# Editing a minibinder against a ParB/Sulfiredoxin domain

The target is a ParB/Sulfiredoxin domain-containing protein from Salipaludibacillus.

Target sequence: MRLSVELIDLQPSQLYLNRNKLRTLIMEGFQAEEIESDPLPVIKYNGELVLIDGHTKAFLADQQGVKNITVKYLAEVDHLNMYQKNVNLCKQEEITLIRDLAKQIIPHEDFERQWVQKHKSTTASNKGIQNDQ

Starting binder: LKGLSEGEKEKAENKQVAKIMAKVANGEPPEKVKDEKLQKKIRIQAALLILHQRHGIDLMGVSTDQLAKVLKILQEEKAKQEQ

The two are predicted to dock like this:
Amino acid sequence: MRLSVELIDLQPSQLYLNRNKLRTLIMEGFQAEEIESDPLPVIKYNGELVLIDGHTKAFLADQQGVKNITVKYLAEVDHLNMYQKNVNLCKQEEITLIRDLAKQIIPHEDFERQWVQKHKSTTASNKGIQNDQ
Amino acid sequence: LKGLSEGEKEKAENKQVAKIMAKVANGEPPEKVKDEKLQKKIRIQAALLILHQRHGIDLMGVSTDQLAKVLKILQEEKAKQEQ
């Protein structure tokens, strides 16, 4: 389902932006209007709209002065608990708006190590948490 | 015949871009131009300028020289207006 939403209502679920991806989109001449033809995926979690992909594009749209973007609302996603943990991590680091990611732009190698590898291991650790106390 | 238009055309385009970037630096959206190649250059430079101004972010090894030239032209244009 496609919606127009305000960027300030989107909770990030990614703590970092990849510097190389940001540079590439800029050098390609990215315009926020491109999001209309390829809407960004969101889920609803605890009454919030959570952006689950396309953080670099959303960030650039915000920096270009755009207030609203087109999203596609997903009723269900795989790995919901991963997104829940990532939202909590973002909030702990005071990343609660897309524009807050400006302070989290890191080199590609660091993004691969600190974010991509962490996500590969997160699913396994969640299964271990279900223990009774 | 041909030498006339190449260098002078690029200089005129650089001045047009600089005027547009001055408005972007003051918070205005970049003006539309008809030339699609020039319009893309304007979009790229506006994105780089905004990130540099607001956040001190320098993404460029390649485009940093171009941004510096734009900023220098903007300073020269402001000096002329103050005359």
């Amino acid at each position: 389902m496609r919606l127009s939403v305000e960027l300030i209502d989107l909770q990030p679920s990614q703590l970092y932006l990849n510097r190389n991806k940001l540079r590439t989109l800029i050098m390609e001449g990215f315009q926020a209007e491109e999001i209309e033809s390829d809407p960004l995926p969101v889920i609803k979690y605890n009454g919030e709209l959570v952006l689950i992909d396309g953080h670099t594009k959303a960030f650039l749209a915000d920096q270009q002065g755009v207030k609203n973007i087109t999203v596609k609302y997903l009723a269900e996603v795989d790995h919901l608990n991963m997104y829940q943990k990532n939202v909590n991590l973002c909030k702990q680091e005071e990343i609660t708006l897309i524009r807050d990611l400006a302070k989290q732009i890191i080199p590609h190698e660091d993004f691969e190590r600190q974010w991509v590898q962490k996500h590969k291991s997160t699913t396994a650790s969640n299964k271990g948490i279900q223990n009774d106390q | 015949l041909k030498g006339l238009s190449e260098g002078e055309k690029e200089k005129a385009e650089n001045k047009q871009v600089a005027k547009i970037m001055a408005k972007v630096a003051n918070g205005e959206p970049p003006e539309k131009v008809k030339d699609e190649k020039l319009q893309k250059k304007i979009r790229i430079q506006a994105a780089l300028l905004i990130l540099h101004q607001r956040h001190g972010i320098d993404l460029m090894g390649v485009s940093t020289d171009q941004l510096a030239k734009v900023l220098k032209i903007l300073q020269e244009e402001k000096a002329k207006q103050e005359q």

All structures here are predicted, and the effect of each edit is inferred from a model's assessment of the interface rather than measured.

## Helices 2 and 3

Problem: What does Q81R, near the end of the binder's helix 3, do?

Solution: Computed binding stays about level. Neither side chain makes steady contact with the target, so the added charge has no evident partner. The starting binder remains the parent sequence.

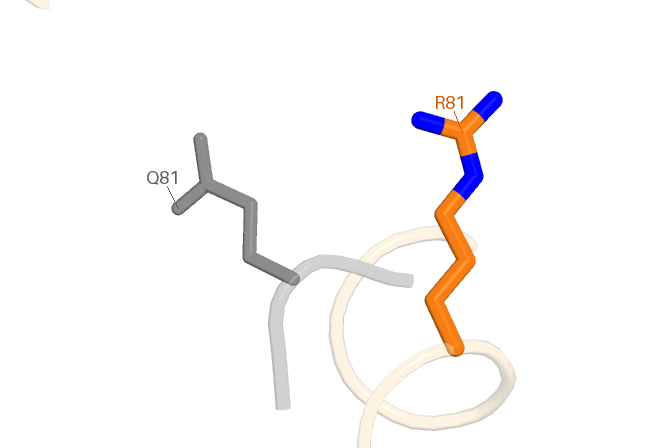
Q81R, with the old binder overlaid on the new pose and no target residue close enough to draw; close-ups show old side chains gray, new ones orange and target residues blue. Each close-up shows one of several predicted models, with close polar atoms joined by dashes; the text goes by what most predictions agree on, which may be fewer bonds.

Problem: How does I44M fare in helix 2?

Solution: The modelled interaction gets weaker, and the edit is dropped. I44 rests against target I26 and M27, whereas the methionine candidate cannot be placed reliably. Both residues are hydrophobic, so isoleucine's compact, branched shape may be what suits this patch.

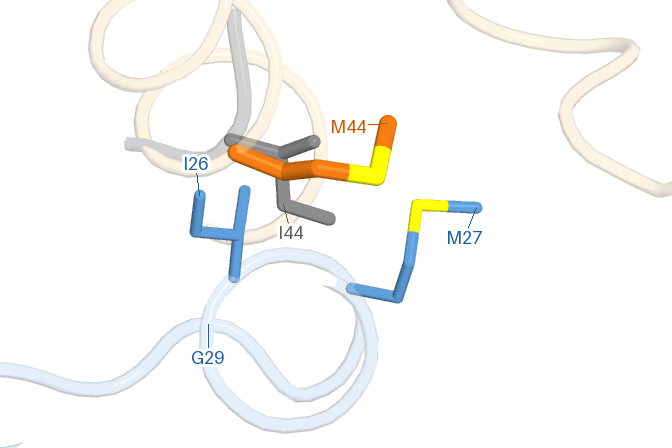
I44M beside target I26, M27 and G29.

Problem: What follows from reversing a helix 2 charge with R54E?

Solution: Computed binding goes down, so R54 stays. The arginine only grazes target Q63, and with glutamate the pose becomes uncertain. Repulsion from nearby target D62 is one possible reason.

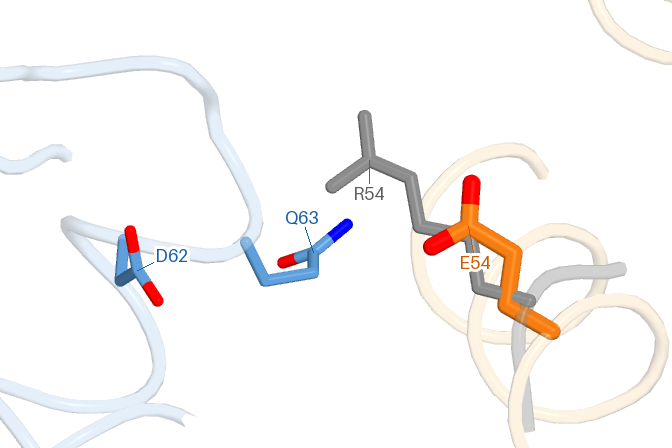
R54E beside target D62 and Q63.

Problem: And K40Y, earlier in that helix?

Solution: This candidate has a weaker modelled interaction and is set aside. K40 lies against target E28 and G29, but tyrosine yields no dependable pose. A flexible, positive chain plausibly suits that acidic neighbour better than a rigid ring.

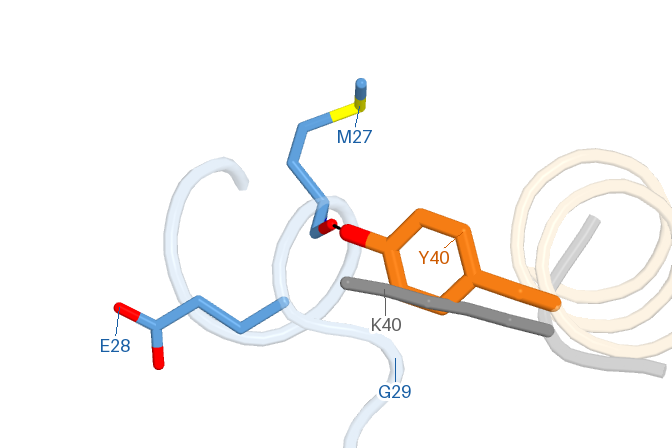
K40Y beside target M27, E28 and G29.

Problem: What happens with Q45F, also in helix 2?

Solution: Computed binding goes up, and F45 enters the parent sequence. Neither residue touches the target steadily, so contacts do not explain the gain. The ring might help organize the binder itself.

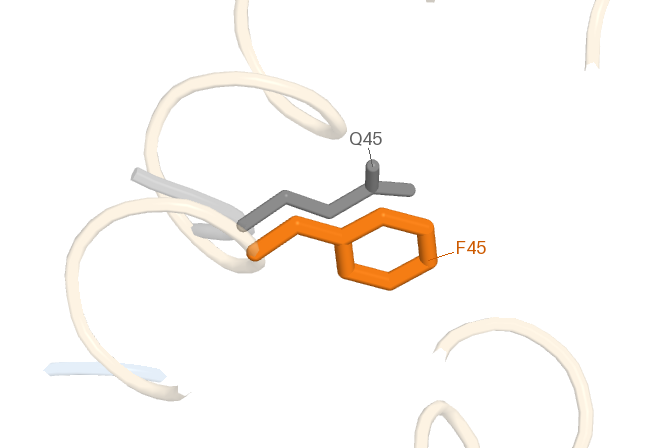
Q45F, with no target residue close enough to draw.

## The loop after helix 2

Problem: How does the binder respond to M60P in this loop?

Solution: The modelled interaction gets stronger, and the edit is kept. M60 only brushes target R19, while proline settles against it and forms a backbone hydrogen bond to target R23. Binder V62 also reaches R23 and binder K40 meets target E28, although binder D58 loses its backbone bond to R19. Proline's rigidity may hold the loop in a useful shape.

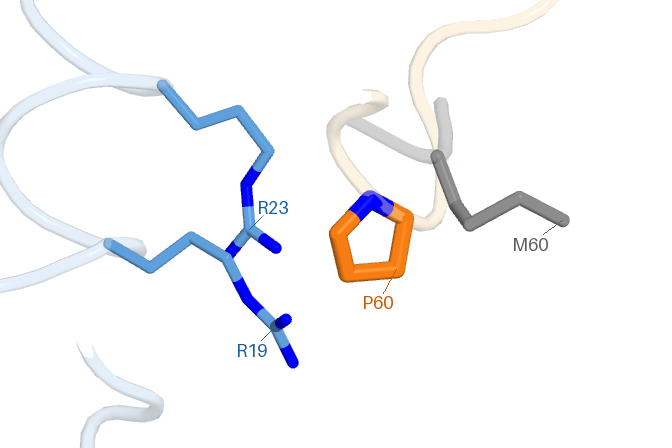
M60P beside target R19 and R23.

Problem: What if methionine returns alongside the helix 3 arginine, in P60M/Q81R?

Solution: Up goes computed binding, and both edits are carried forward. M60 now lies against target R23 and M27, and binder V62 leaves R23. Helix 1 gains contacts: binder E6 meets target H108, and binder E10 forms a salt bridge with target R19 and a backbone hydrogen bond to R23.

Only R81 distinguishes this candidate from the earlier Q45F design. It still makes no steady contact, so its effect appears indirect and dependent on the surrounding sequence.

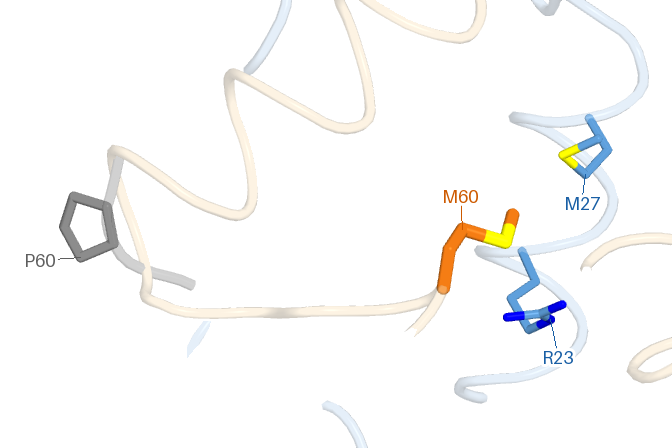
P60M beside target R23 and M27, with the old binder overlaid on the new pose.

## Helix 1 and positions around the binder

Problem: What comes of Q16K/T64E, in helices 1 and 3?

Solution: The modelled interaction gets much weaker, and neither edit is kept. Q16 leans on target M27, but lysine has no lasting contact, and position 64 has none before or after. Binder E6 and E10 lose their hold on target H108, R19 and R23, while binder V62 returns to R23. Helix 1 seems dislodged, though neither edit can be blamed alone.

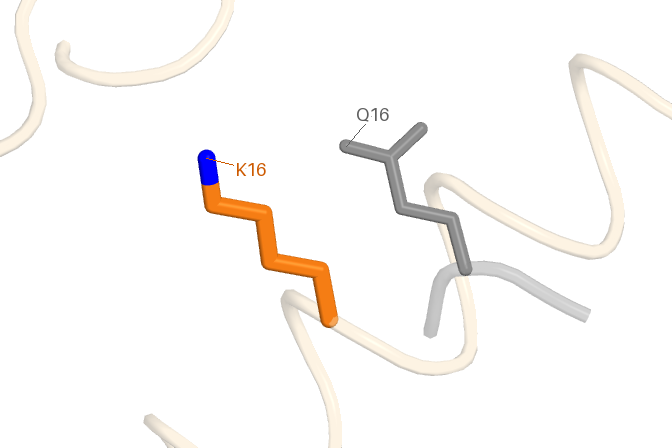
Q16K, with the old binder overlaid on the new pose and no target residue close enough to draw.

Problem: How does N14Y/I44H, in helices 1 and 2, compare?

Solution: Computed binding goes down sharply, leaving the parent sequence in place. N14 hydrogen-bonds to target R23 and I44 covers target I26 and M27, but the candidate has no trustworthy pose. Losing a small polar partner or putting a polar ring on a hydrophobic patch could each be costly.

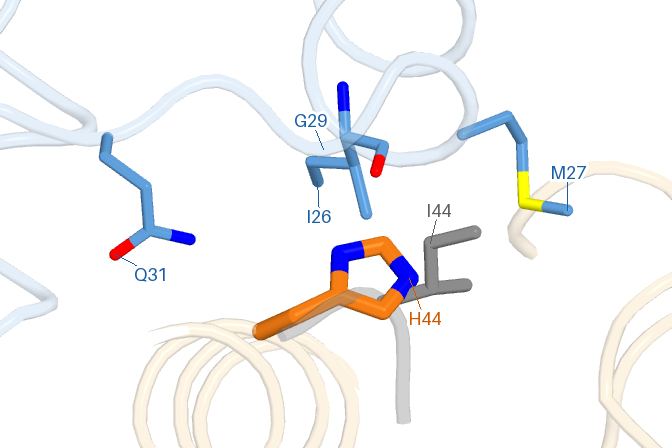
I44H beside target I26, M27, G29 and Q31.

Problem: What does one extra carbon do, with V17I in helix 1?

Solution: It makes the modelled interaction far weaker and is discarded. Valine sits against target M27, while isoleucine loses that contact. Again binder E6 and E10 let go and binder V62 moves onto target R23. The space may be too tight for the larger side chain.

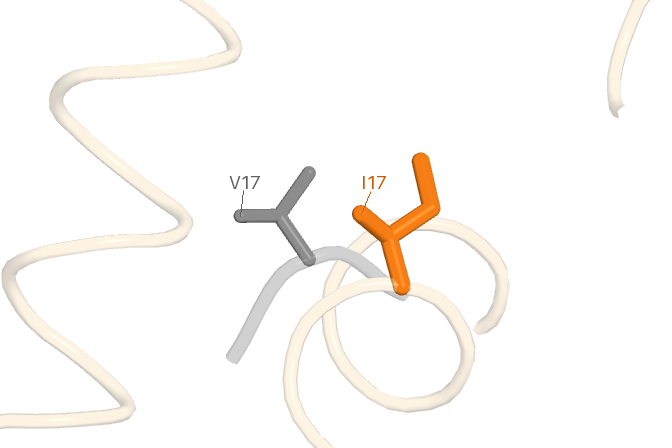
V17I, with the old binder overlaid on the new pose and no target residue close enough to draw.

Problem: What about T64R in helix 3?

Solution: Computed binding goes up, and R64 joins the parent sequence. Neither threonine nor arginine holds a target contact, and binder L51 and L59 even lose touch with target L22 and R19, respectively. The contacts leave this gain unexplained.

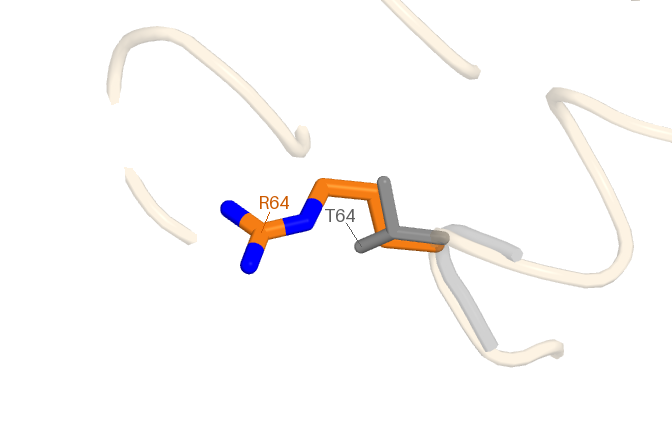
T64R, with no target residue close enough to draw.

Problem: Where does E10K/D58W, in helix 1 and the loop after helix 2, lead?

Solution: To a much weaker modelled interaction, so both edits are dropped. Lysine loses E10's contacts with target R19 and R23, while tryptophan keeps D58's backbone bond to R19. Binder E6 leaves target N20 and H108, and binder E13 loses its salt bridge to R23.

New hydrophobic contacts from binder V24, L51 and I57 evidently fail to compensate. Helix 1 appears to slip, but either edit could be responsible.

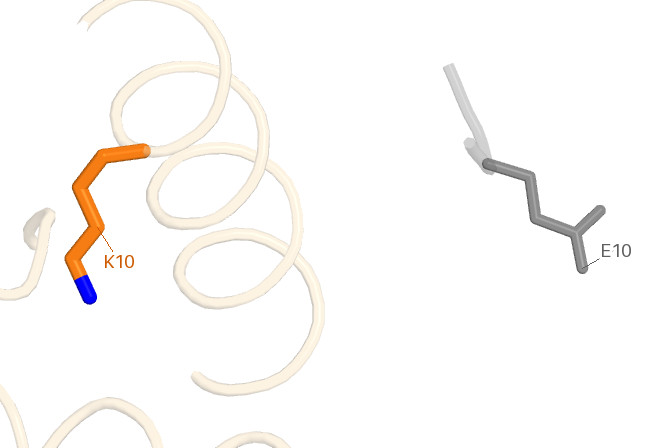
E10K, with the old binder overlaid on the new pose and no target residue close enough to draw.

Problem: What is the effect of P30L, in a loop between helices 1 and 2?

Solution: The modelled interaction gets stronger, and L30 is retained. Neither residue engages the target steadily. Removing proline frees the backbone, but the contacts offer no explanation.

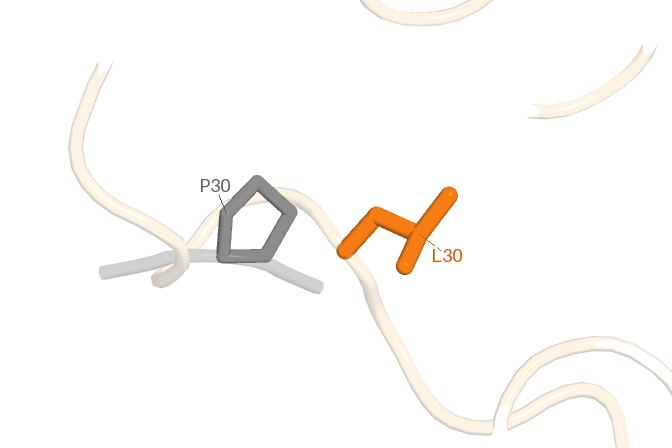
P30L, with no target residue close enough to draw.

## Along the faces of helices 1 and 2

Problem: What does an acid do in helix 1, with Q16E?

Solution: Computed binding hardly moves, and Q16 stays. Glutamate has nearly the same shape and still leans on target M27. Binder R43 gains contacts with target G29 and Q31, while binder K40 loses G29.

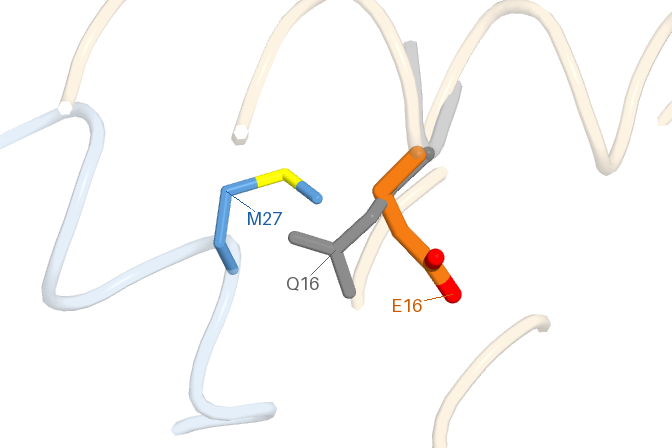
Q16E beside target M27.

Problem: How does H55F fare at the end of helix 2?

Solution: The modelled interaction is about the same, so histidine remains. Phenylalanine gives up the hydrogen bond to target Q63 but touches both Q63 and target A102, suggesting that either ring serves. Binder K40 and L51 lose contact with target G29 and Q63, respectively.

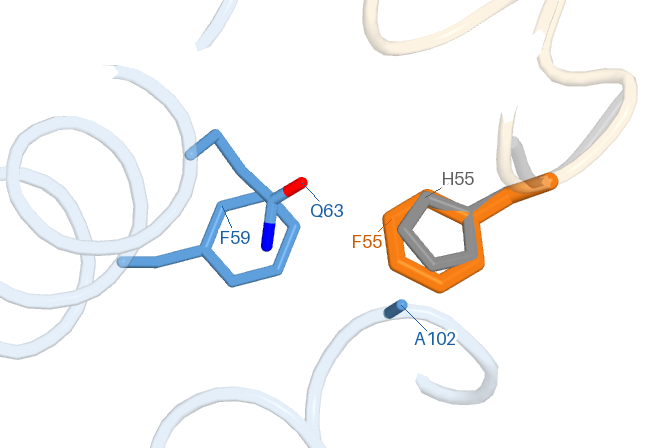
H55F beside target F59, Q63 and A102.

Problem: What happens when E13Q removes a helix 1 charge?

Solution: Computed binding holds steady, and the edit is not adopted. The salt bridge to target R23 becomes a hydrogen bond, while the bond to target T24 and the contact with target M27 survive. Hydrogen bonding seems sufficient here.

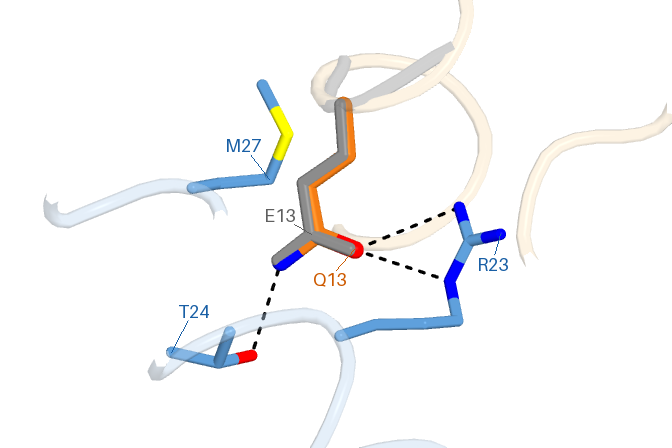
E13Q beside target R23, T24 and M27.

Problem: And trimming helix 2 with I50V?

Solution: Little changes in the modelled interaction, and I50 stays. Valine still reaches target Q63, so the extra carbon appears dispensable.

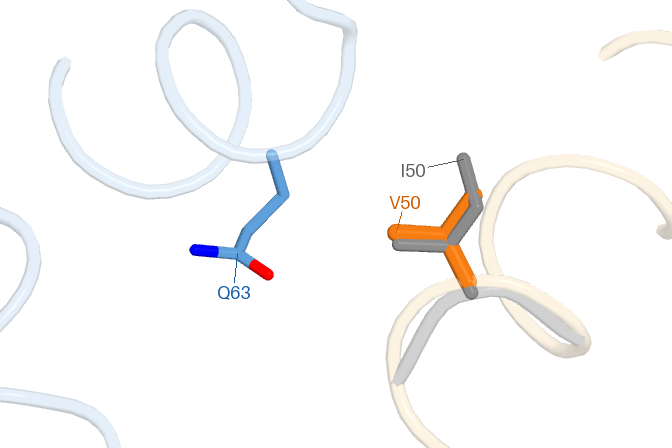
I50V beside target Q63.

Problem: What does E6L do near the start of helix 1?

Solution: It leaves computed binding roughly unchanged and is not carried forward. Leucine cannot keep the hydrogen bond to target N20, but it still rests on target H108, which may be enough.

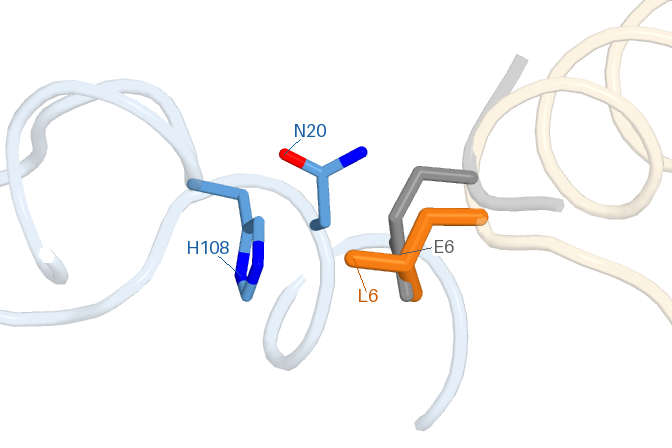
E6L beside target N20 and H108.

Problem: What follows from the helix 1 charge reversal E10R?

Solution: The modelled interaction is comparable, and the parent sequence stands. Arginine loses the salt bridge to target R19 and brings like charge near target R23. Yet it keeps the backbone bond to R23, touches target N20 and hydrogen-bonds to target T24. These contacts may compensate, so charge alone is an unlikely explanation for the E10K/D58W result.

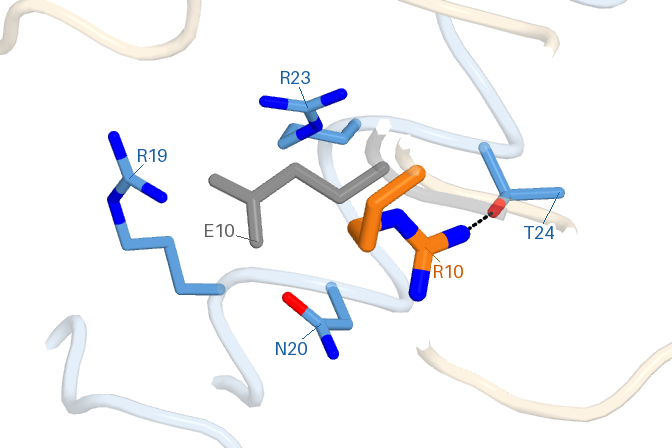
E10R beside target R19, N20, R23 and T24.

## The whole interface

The best design carries P30L/Q45F/T64R/Q81R, and its computed binding is far above the starting binder's. Its interface is confidently predicted, although none of these four side chains steadily touches the target.

Final binder: LKGLSEGEKEKAENKQVAKIMAKVANGEPLEKVKDEKLQKKIRIFAALLILHQRHGIDLMGVSRDQLAKVLKILQEEKAKREQ

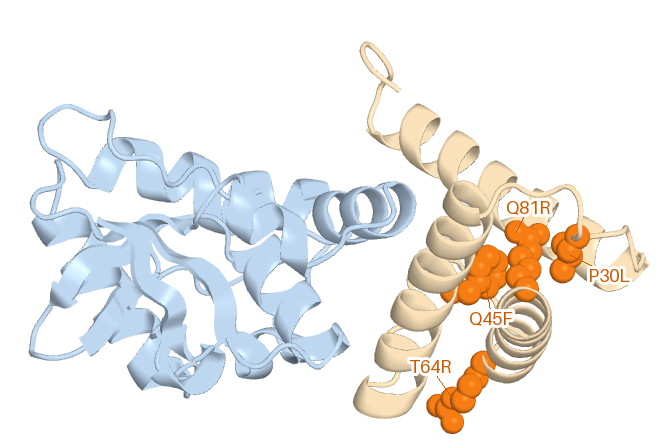
The final complex, with the target pale blue, the binder pale orange and side chains that differ from the start as orange spheres.

The predictions favor closely fitted hydrophobic side chains over target I26 and M27, supplied by binder V17, I44, A47, L48 and M60. They also favor polar partners around target R19, R23 and T24, supplied by binder E10, E13 and N14, with backbone hydrogen bonds from L59. Neither acid is individually essential when its replacement keeps hydrogen bonds.

At one edge, the models prefer lysine to tyrosine at binder position 40, beside target E28. Around target Q63, A102 and H108 they are more tolerant, accepting valine at binder position 50, phenylalanine at 55 and leucine at 6.

The predictions argue against enlarging binder V17, swapping I44 for methionine, making position 54 acidic, or making edits that pull helix 1 away from the target's arginines.